A nanobody against human death domain-associated protein 6

The starting design is a 113-residue nanobody that sets all three of its binding loops, CDR1, CDR2 and CDR3, against a helical surface of human death domain-associated protein 6 (DAXX). Structures are modelled, and every verdict on binding comes from a computed assessment of the interface, not from an experiment.

Target sequence: GPLGSGKKCYKLENEKLFEEFLELCKMQTADHPEVVPFLYNRQQRAHSLFLASAEFCNILSRVLSRARSRPAKLYVYINELCTVLKAHSAKKKLN

Starting nanobody: DVQLVESGGGLVQPGGSLRLSCAASESISDIYRMAWYRQGPGEQRELVAVIRSDGSTKYADSVKGRFTISRDNAKNMVYLLMSNLRPEDTAVYYCNRSEFGPWGQGTQVTVSS

Co-folded model of the target and the binder:
């Protein structure tokens, strides 16, 4: 696989968790319709190895859990996720 | 960069059936979510059906019980089986991973007597 022999690929799990977070955002940021497309585009620009990583899985799990338990802080968690995705942007498609 | 090409549309009478196909340019086994959308004349594009990598599905209320989404990872294909078609199902149908594009040409379904 793309992560080499013996390494676990989290690509499908991370896409599932990201979809769950986007669905939460859709319900809670309807008055700001730019938020969900922005998150989606940021994720699409990130390095594929990071998107398949255990590190991203841990981040998504934490962010989603926090957003569900403290919905009033959702924009804090959106910003945290955007920051992480920006830090892992693919060099060919910056901005 | 996965390209998705829709086919299988056409003219059908009310109560008829069609199967739409979505051919992917790359493996879909690593793609969590695939979906069908449709856009009728003068309408906004709407979600019709979703299938996920674990086989779970979701349908718009207007098509539940009449449409079935499926995926064949070995052939890189996603299908939409449409049964008991109605005039209001007339639309251009699109296959995509998400609602945000980019969009292909779509395939026209016209339900008319």
């Amino acid at each position: 696989g793309p992560l080499g022999s013996g390494k676990k690929c989290y690509k499908l799990e991370n896409e599932k968790l990201f979809e769950e977070f986007l669905e939460l955002c859709k319900m809670q940021t309807a008055d700001h319709p730019e938020v969900v497309p922005f998150l989606y585009n940021r994720q699409q620009r990130a390095h594929s190895l990071f998107l398949a990583s255990a590190e991203f899985c841990n981040i998504l799990s934490r962010v989603l859990s926090r957003a569900r338990s403290r919905p009033a802080k959702l924009y804090v968690y959106i910003n945290e996720l955007c920051t992480v995705l920006k830090a892992h942007s693919a060099k060919k498609k910056l901005n | 960069d996965v390209q998705l090409v829709e086919s299988g549309g056409g003219l059908v009478q009310p109560g008829g059936s069609l199967r739409l196909s979505c051919a992917a340019s790359e493996s879909i086994s690593d793609i969590y979510r695939m979906a069908w959308y449709r856009q009728g004349p003068g309408e906004q594009r709407e979600l019709v059906a979703v299938i996920r990598s674990d086989g779970s599905t979701k349908y718009a209320d207007s098509v539940k019980g009449r449409f079935t989404i499926s995926r064949d990872n070995a052939k890189n294909m996603v299908y939409l089986l449409m049964s008991n078609l109605r005039p209001e199902d007339t639309a251009v149908y699109y296959c995509n991973r998400s609602e945000f594009g980019p969009w292909g040409q779509g395939t026209q379904v016209t339900v008319s007597s």

Residues are numbered sequentially along each chain, not by an antibody scheme. In CDR1, Asp30 lies against target Lys11, Tyr32 rests on target Glu15, Lys16 and Glu19, and Arg33 forms a salt bridge with Glu19, as does Arg52 of CDR2. In CDR3, Arg97 pairs with target Glu15, Ser98 hydrogen-bonds to target Tyr40, Glu99 pairs with target Lys26, and Phe100 covers target Val36, Pro37 and Tyr40.

All mutations are in the nanobody. Each variant is built on and compared with the incumbent, the best design so far, which at first is the starting design.

What does p.Arg97Asp do in CDR3?

Prediction: A large loss, and the incumbent stays. Arg97 forms a salt bridge with target Glu15 while sitting close to the like-charged target Lys11. Aspartate might seem to suit the lysine, but it is much shorter and would repel the glutamate. The variant cannot be placed with confidence, which suggests that the Glu15 pairing outweighs any discomfort near Lys11.

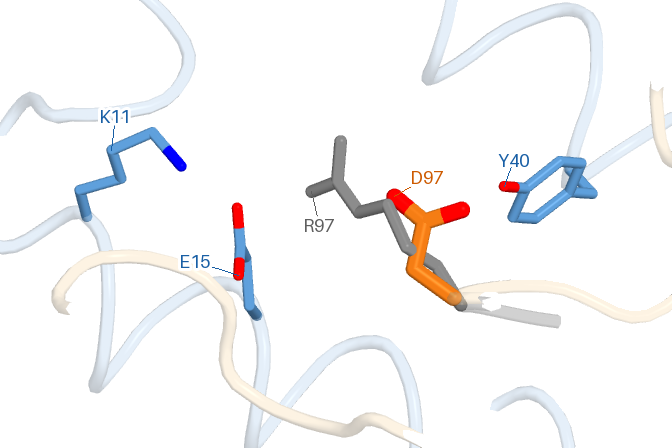
Close-up of p.Arg97Asp laid onto the earlier pose, with the old side chain gray, the new one orange, and target Lys11, Glu15 and Tyr40 blue. Only one of the repeated predictions is pictured each time, with dashes for its possible hydrogen bonds; only those that persist from model to model count as bonds in the text.

How does p.Asp30Asn, in CDR1, compare?

Prediction: The mutation is tolerated, with essentially no change, so the incumbent is kept. Asp30 packs against target Lys11 and makes a backbone hydrogen bond to it. Asn30 keeps the packing but not that bond. A negative charge here appears to be dispensable, even beside a lysine.

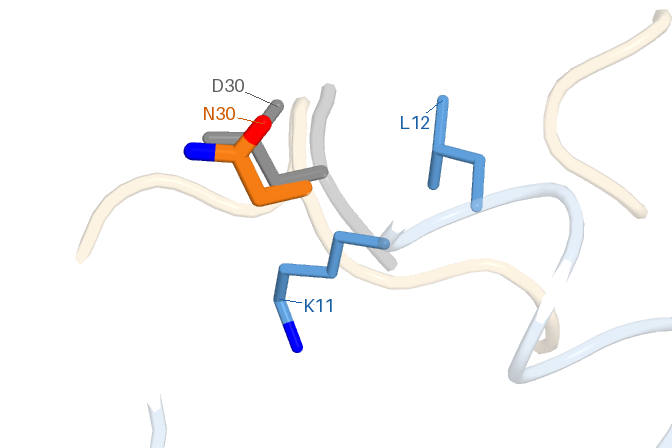
Position 30 in p.Asp30Asn, with target Lys11 and Leu12.

What follows from p.Ile31Phe, one residue further along?

Prediction: The calculation strongly disfavors it. Ile31 only grazes target Leu12 and Glu15, and with phenylalanine no reliable binding mode emerges. Such light contacts do not explain so large a loss. One possibility is that isoleucine supports the shape of CDR1 in a way a bulky ring cannot.

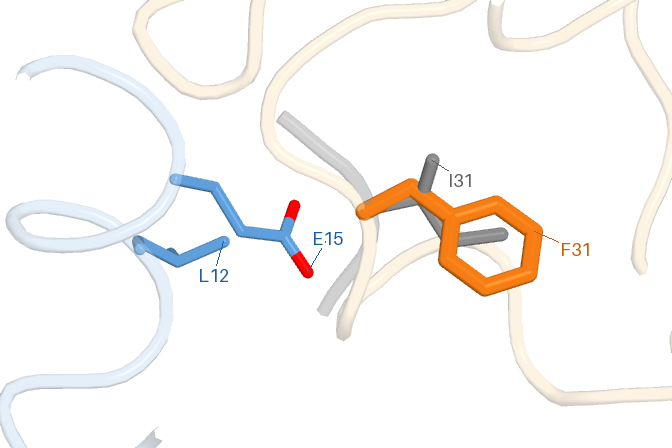
The p.Ile31Phe mutation beside target Leu12 and Glu15.

What happens when p.Ile31Thr is combined with p.Arg52Leu in CDR2?

Prediction: The pair is highly damaging. Threonine makes position 31 smaller and more polar, while leucine cannot reproduce the salt bridge from Arg52 to target Glu19. The modelled complex becomes uncertain, and either mutation, or both, could be responsible.

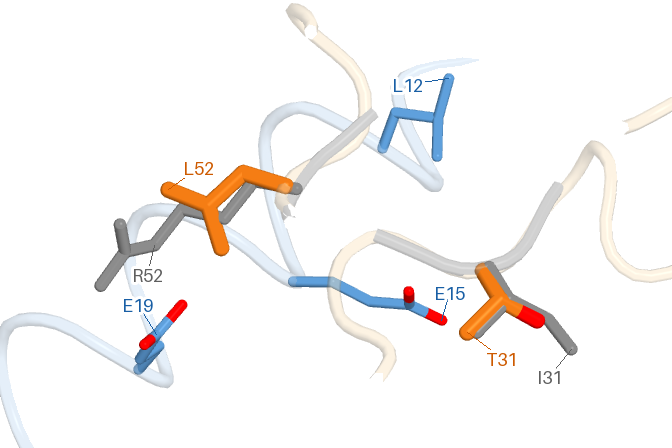
Mutations p.Ile31Thr and p.Arg52Leu laid onto the earlier pose, with target Leu12, Glu15 and Glu19.

How does a variant carrying p.Arg33Thr and p.Ser98Leu fare?

Prediction: It falls far behind the incumbent. Arg33 supplies the other salt bridge to target Glu19, and Ser98 both packs against and hydrogen-bonds to target Tyr40. Threonine has neither the charge nor the reach of arginine, and leucine has no hydroxyl. With two polar contacts at stake and no dependable pose, the loss cannot be divided between them.

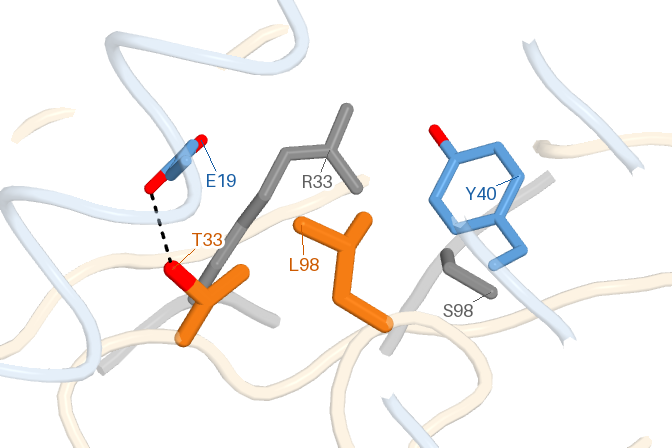
Mutations p.Arg33Thr and p.Ser98Leu, with target Glu19 and Tyr40.

What is the effect of p.Arg52Phe alone?

Prediction: This is another large loss. Phenylalanine retains bulk and a flat face, but offers no charge to target Glu19, and the nanobody's position is left unresolved. Arg33 is still present, so one arginine at this glutamate seems insufficient.

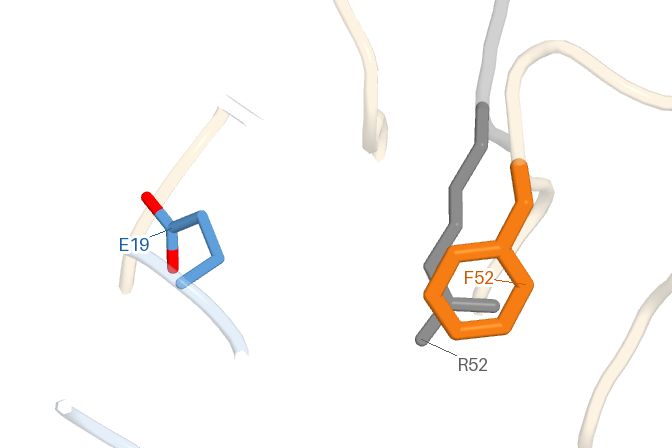
The p.Arg52Phe mutation and target Glu19.

Where do p.Ser53Gly in CDR2 and p.Arg97Ile in CDR3 leave the design?

Prediction: Together they are heavily disfavored. Ser53 just brushes target Leu12, and glycine removes its side chain and may loosen the loop. Isoleucine at 97 removes the like charge near target Lys11, but also the partner for target Glu15. No trustworthy complex results. This agrees with the aspartate result at 97, although glycine may share the blame.

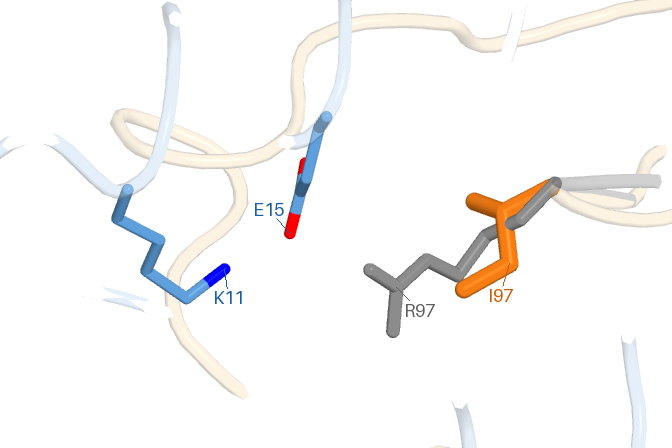
The p.Arg97Ile mutation laid onto the earlier pose, with target Lys11 and Glu15.

What does the calculation make of p.Ser98Lys?

Prediction: It finds the mutation severely damaging. Serine is small enough to sit close against target Tyr40 while hydrogen-bonding to it. Lysine can also donate hydrogen bonds, but from the end of a long, charged chain, and this variant has no well-defined placement. Together with the leucine variant, this suggests that position 98 has little room.

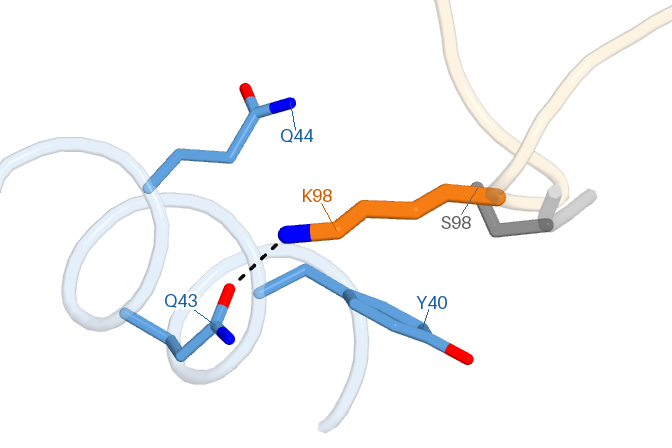
The p.Ser98Lys mutation with target Tyr40, Gln43 and Gln44.

How does p.Tyr32Arg in CDR1 affect the design?

Prediction: The predicted loss is large. Tyr32 spreads its ring over target Glu15, Lys16 and Glu19, and its backbone hydrogen-bonds to Glu15. Arginine looks attractive near two glutamates, yet the model cannot settle on a pose. The site probably rewards a broad ring lying on these long side chains, and a positive charge could also be repelled by Lys16.

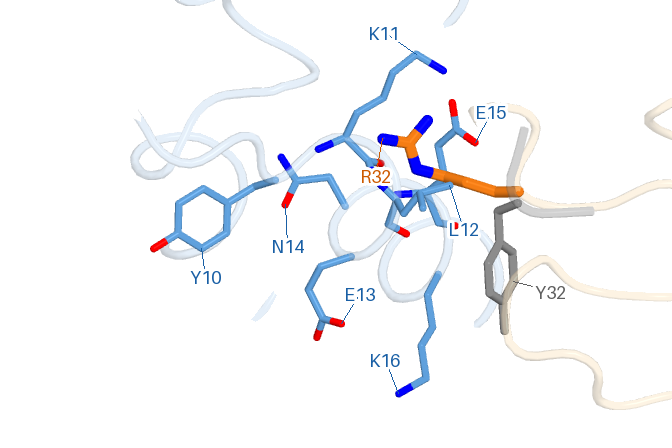
The p.Tyr32Arg mutation laid onto the earlier pose, with target residues Tyr10 through Lys16.

What comes of p.Glu99Val together with p.Phe100Val in CDR3?

Prediction: The combination is strongly disfavored. Glu99 forms a salt bridge with target Lys26, and Phe100 covers the largely nonpolar patch of target Val36, Pro37 and Tyr40. Valine can supply neither the charge nor the same coverage, and the docking becomes unreliable. The result does not show which residue matters more.

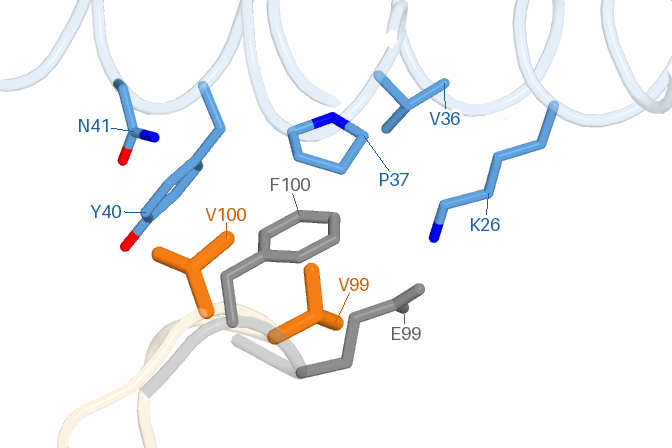
Mutations p.Glu99Val and p.Phe100Val laid onto the earlier pose, with target Lys26, Val36, Pro37, Tyr40 and Asn41.

How does p.Arg52Pro compare with the incumbent?

Prediction: It is damaging, though less so than the phenylalanine. Proline cannot form the salt bridge to target Glu19, it restricts the backbone, and it too leaves the pose in doubt. The contacts do not explain the milder loss, but all three replacements at 52 are consistent with a need for positive charge.

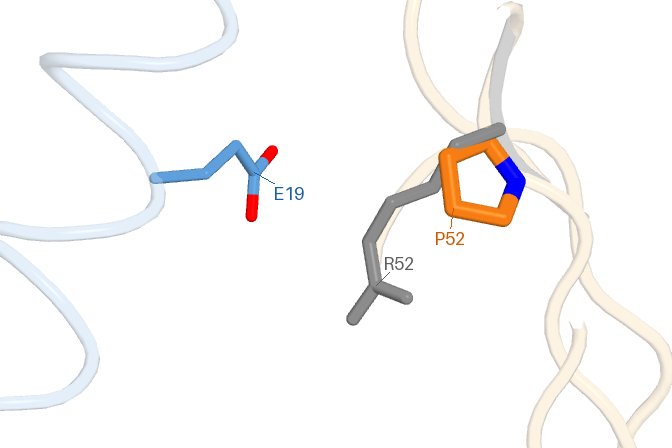
The p.Arg52Pro mutation and target Glu19.

What results from p.Ile31Ala?

Prediction: A large loss results. Trimming the side chain to a methyl group gives up only faint contact with target Leu12 and Glu15, yet no convincing binding mode remains. Since both a larger and a smaller residue do badly on their own, Ile31 may act as a fitted support for the loop. That is an inference the interface contacts cannot confirm.

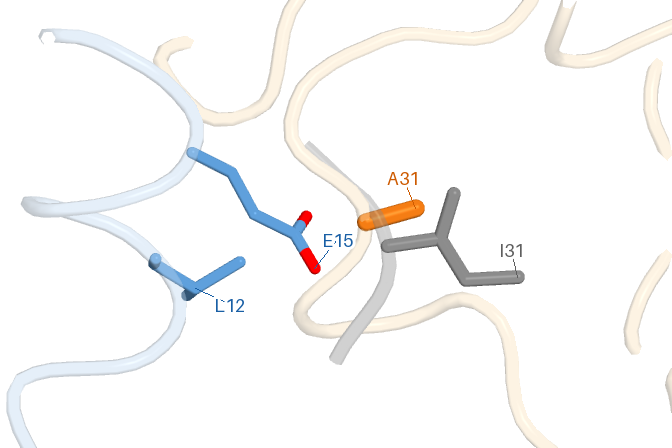
The p.Ile31Ala mutation laid onto the earlier pose, with target Leu12 and Glu15.

What happens with two CDR1 mutations, p.Ser29Asp and p.Tyr32Phe?

Prediction: This variant is predicted to be very damaging. Ser29 lies at the edge of target Leu12, where aspartate would put a charge by a nonpolar side chain. Phenylalanine at 32 keeps the ring that lies on target Glu15, Lys16 and Glu19, but drops its polar hydroxyl. The pose is too uncertain to inspect, and neither change is isolated.

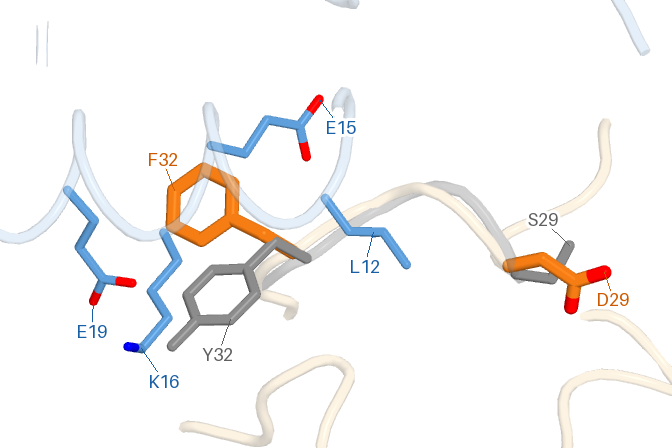
Mutations p.Ser29Asp and p.Tyr32Phe laid onto the earlier pose, with target Leu12, Glu15, Lys16 and Glu19.

What happens with another CDR1 pair, p.Asp30Leu and p.Tyr32Trp?

Prediction: The pair is advantageous and becomes the incumbent, so both mutations are carried forward. Leu30 retains the backbone hydrogen bond and packing that aspartate had with target Lys11, whose long hydrocarbon stem can suit a nonpolar neighbor. Trp32 keeps the backbone bond to target Glu15, packs on Glu15 and Lys16, and adds a hydrogen bond to Glu19. Tryptophan offers a broad ring and a hydrogen-bond donor together, whereas arginine lacks the ring and phenylalanine the donor. That is a plausible source of the gain, but the credit belongs to the pair.

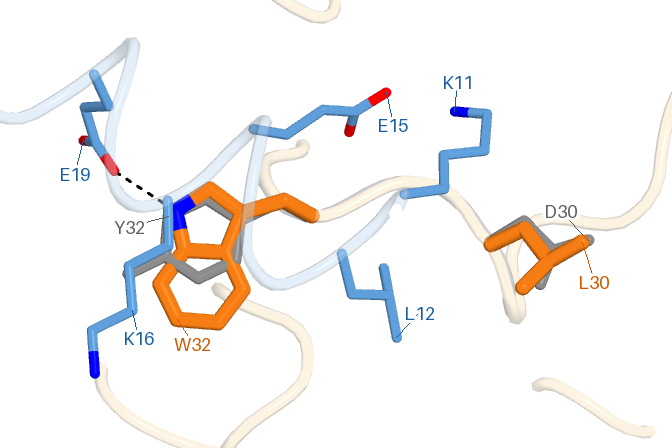
Mutations p.Asp30Leu and p.Tyr32Trp, with target Lys11, Leu12, Glu15, Lys16 and Glu19.

What does p.Ser53Ala do on this background?

Prediction: The calculation favors it, and it joins Leu30 and Trp32 in the new incumbent. Ser53 by now packs against target Leu12, and alanine keeps that contact without the hydroxyl. Nanobody Leu30 also comes to rest on Leu12. The likely benefit is a more complete nonpolar surround for the target leucine. Unlike the glycine tried earlier alongside another mutation, alanine still has a methyl group to offer.

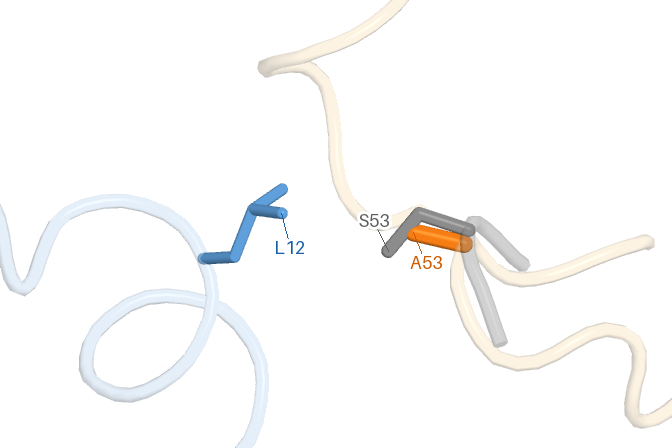
The p.Ser53Ala mutation beside target Leu12.

How do p.Ile31Val and p.Arg33Ala fare together?

Prediction: They bring a large loss, and the incumbent stands. Ile31 lightly touches target Lys11, Leu12 and Glu15, and valine shortens it by only one carbon. Alanine at 33 removes a salt bridge to target Glu19, and the complex is no longer confidently modelled. The missing charge is an obvious suspect, but position 31 has proved too sensitive for valine to be cleared.

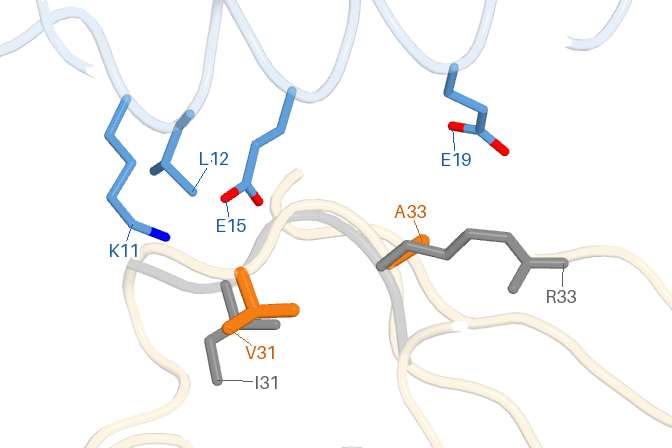
Mutations p.Ile31Val and p.Arg33Ala laid onto the earlier pose, with target Lys11, Leu12, Glu15 and Glu19.

What is the outcome of p.Ser29Arg with p.Arg33Lys?

Prediction: The pair is disfavored and is not carried forward. Arg29, like serine, only skims target Leu12. Lys33 keeps the salt bridge to target Glu19 and packs against it, but the surroundings shift. Nanobody Trp32 loses its hydrogen bond to Glu19, Arg52 loses its salt bridge, and Trp32 takes over from Leu30 in packing on Leu12. Keeping the charge at 33 may not be enough to preserve the network around Glu19, although Arg29 could also contribute.

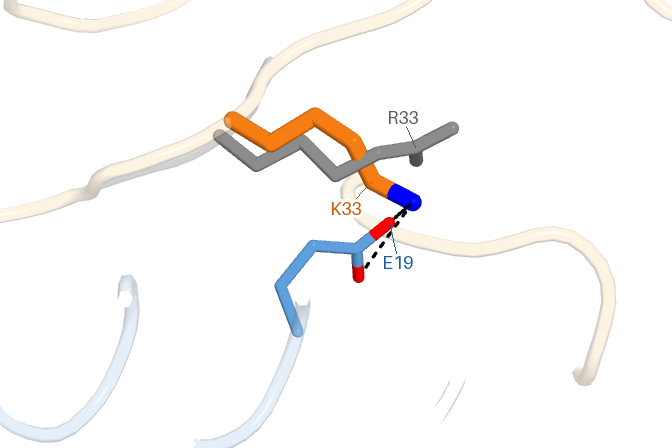
The p.Arg33Lys mutation and target Glu19.

The best design overall carries p.Asp30Leu, p.Tyr32Trp and p.Ser53Ala. Its predicted binding is far better than that of the starting design, and its interface is modelled with moderate confidence.

Final nanobody: DVQLVESGGGLVQPGGSLRLSCAASESISLIWRMAWYRQGPGEQRELVAVIRADGSTKYADSVKGRFTISRDNAKNMVYLLMSNLRPEDTAVYYCNRSEFGPWGQGTQVTVSS

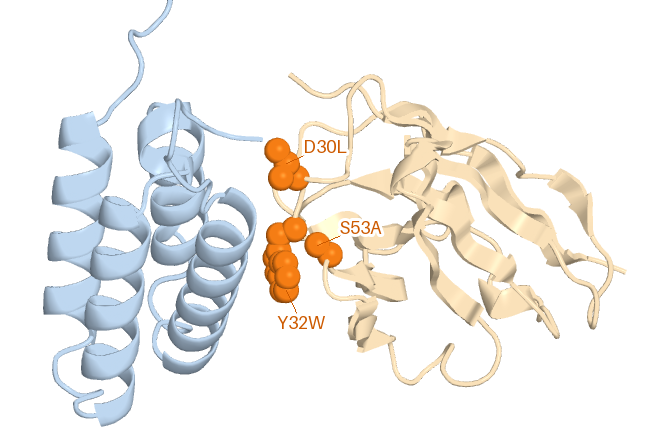
The final complex, with the target pale blue, the nanobody pale orange, and side chains that differ from the start as orange spheres.

For this target, the predictions favor a binder that meets two glutamates with arginines: Arg97 for target Glu15, and both Arg33 and Arg52 for target Glu19. Between them they favor a broad aromatic residue at 32 that can donate a hydrogen bond, with tryptophan the best seen. Target Leu12 appears to prefer nonpolar company, supplied by a small alanine at 53 and a leucine at 30, where an acidic residue seems unnecessary.

In CDR3, the favored arrangement keeps the small, polar Ser98 against target Tyr40, the acidic Glu99 opposite target Lys26, and the aromatic Phe100 over target Val36, Pro37 and Tyr40, though the last two were only changed together. The predictions argue against removing or reversing the arginine charges, enlarging position 98, trading the ring at 32 for a charged chain, or replacing Ile31, which appears to matter far more than its light contact with the target suggests.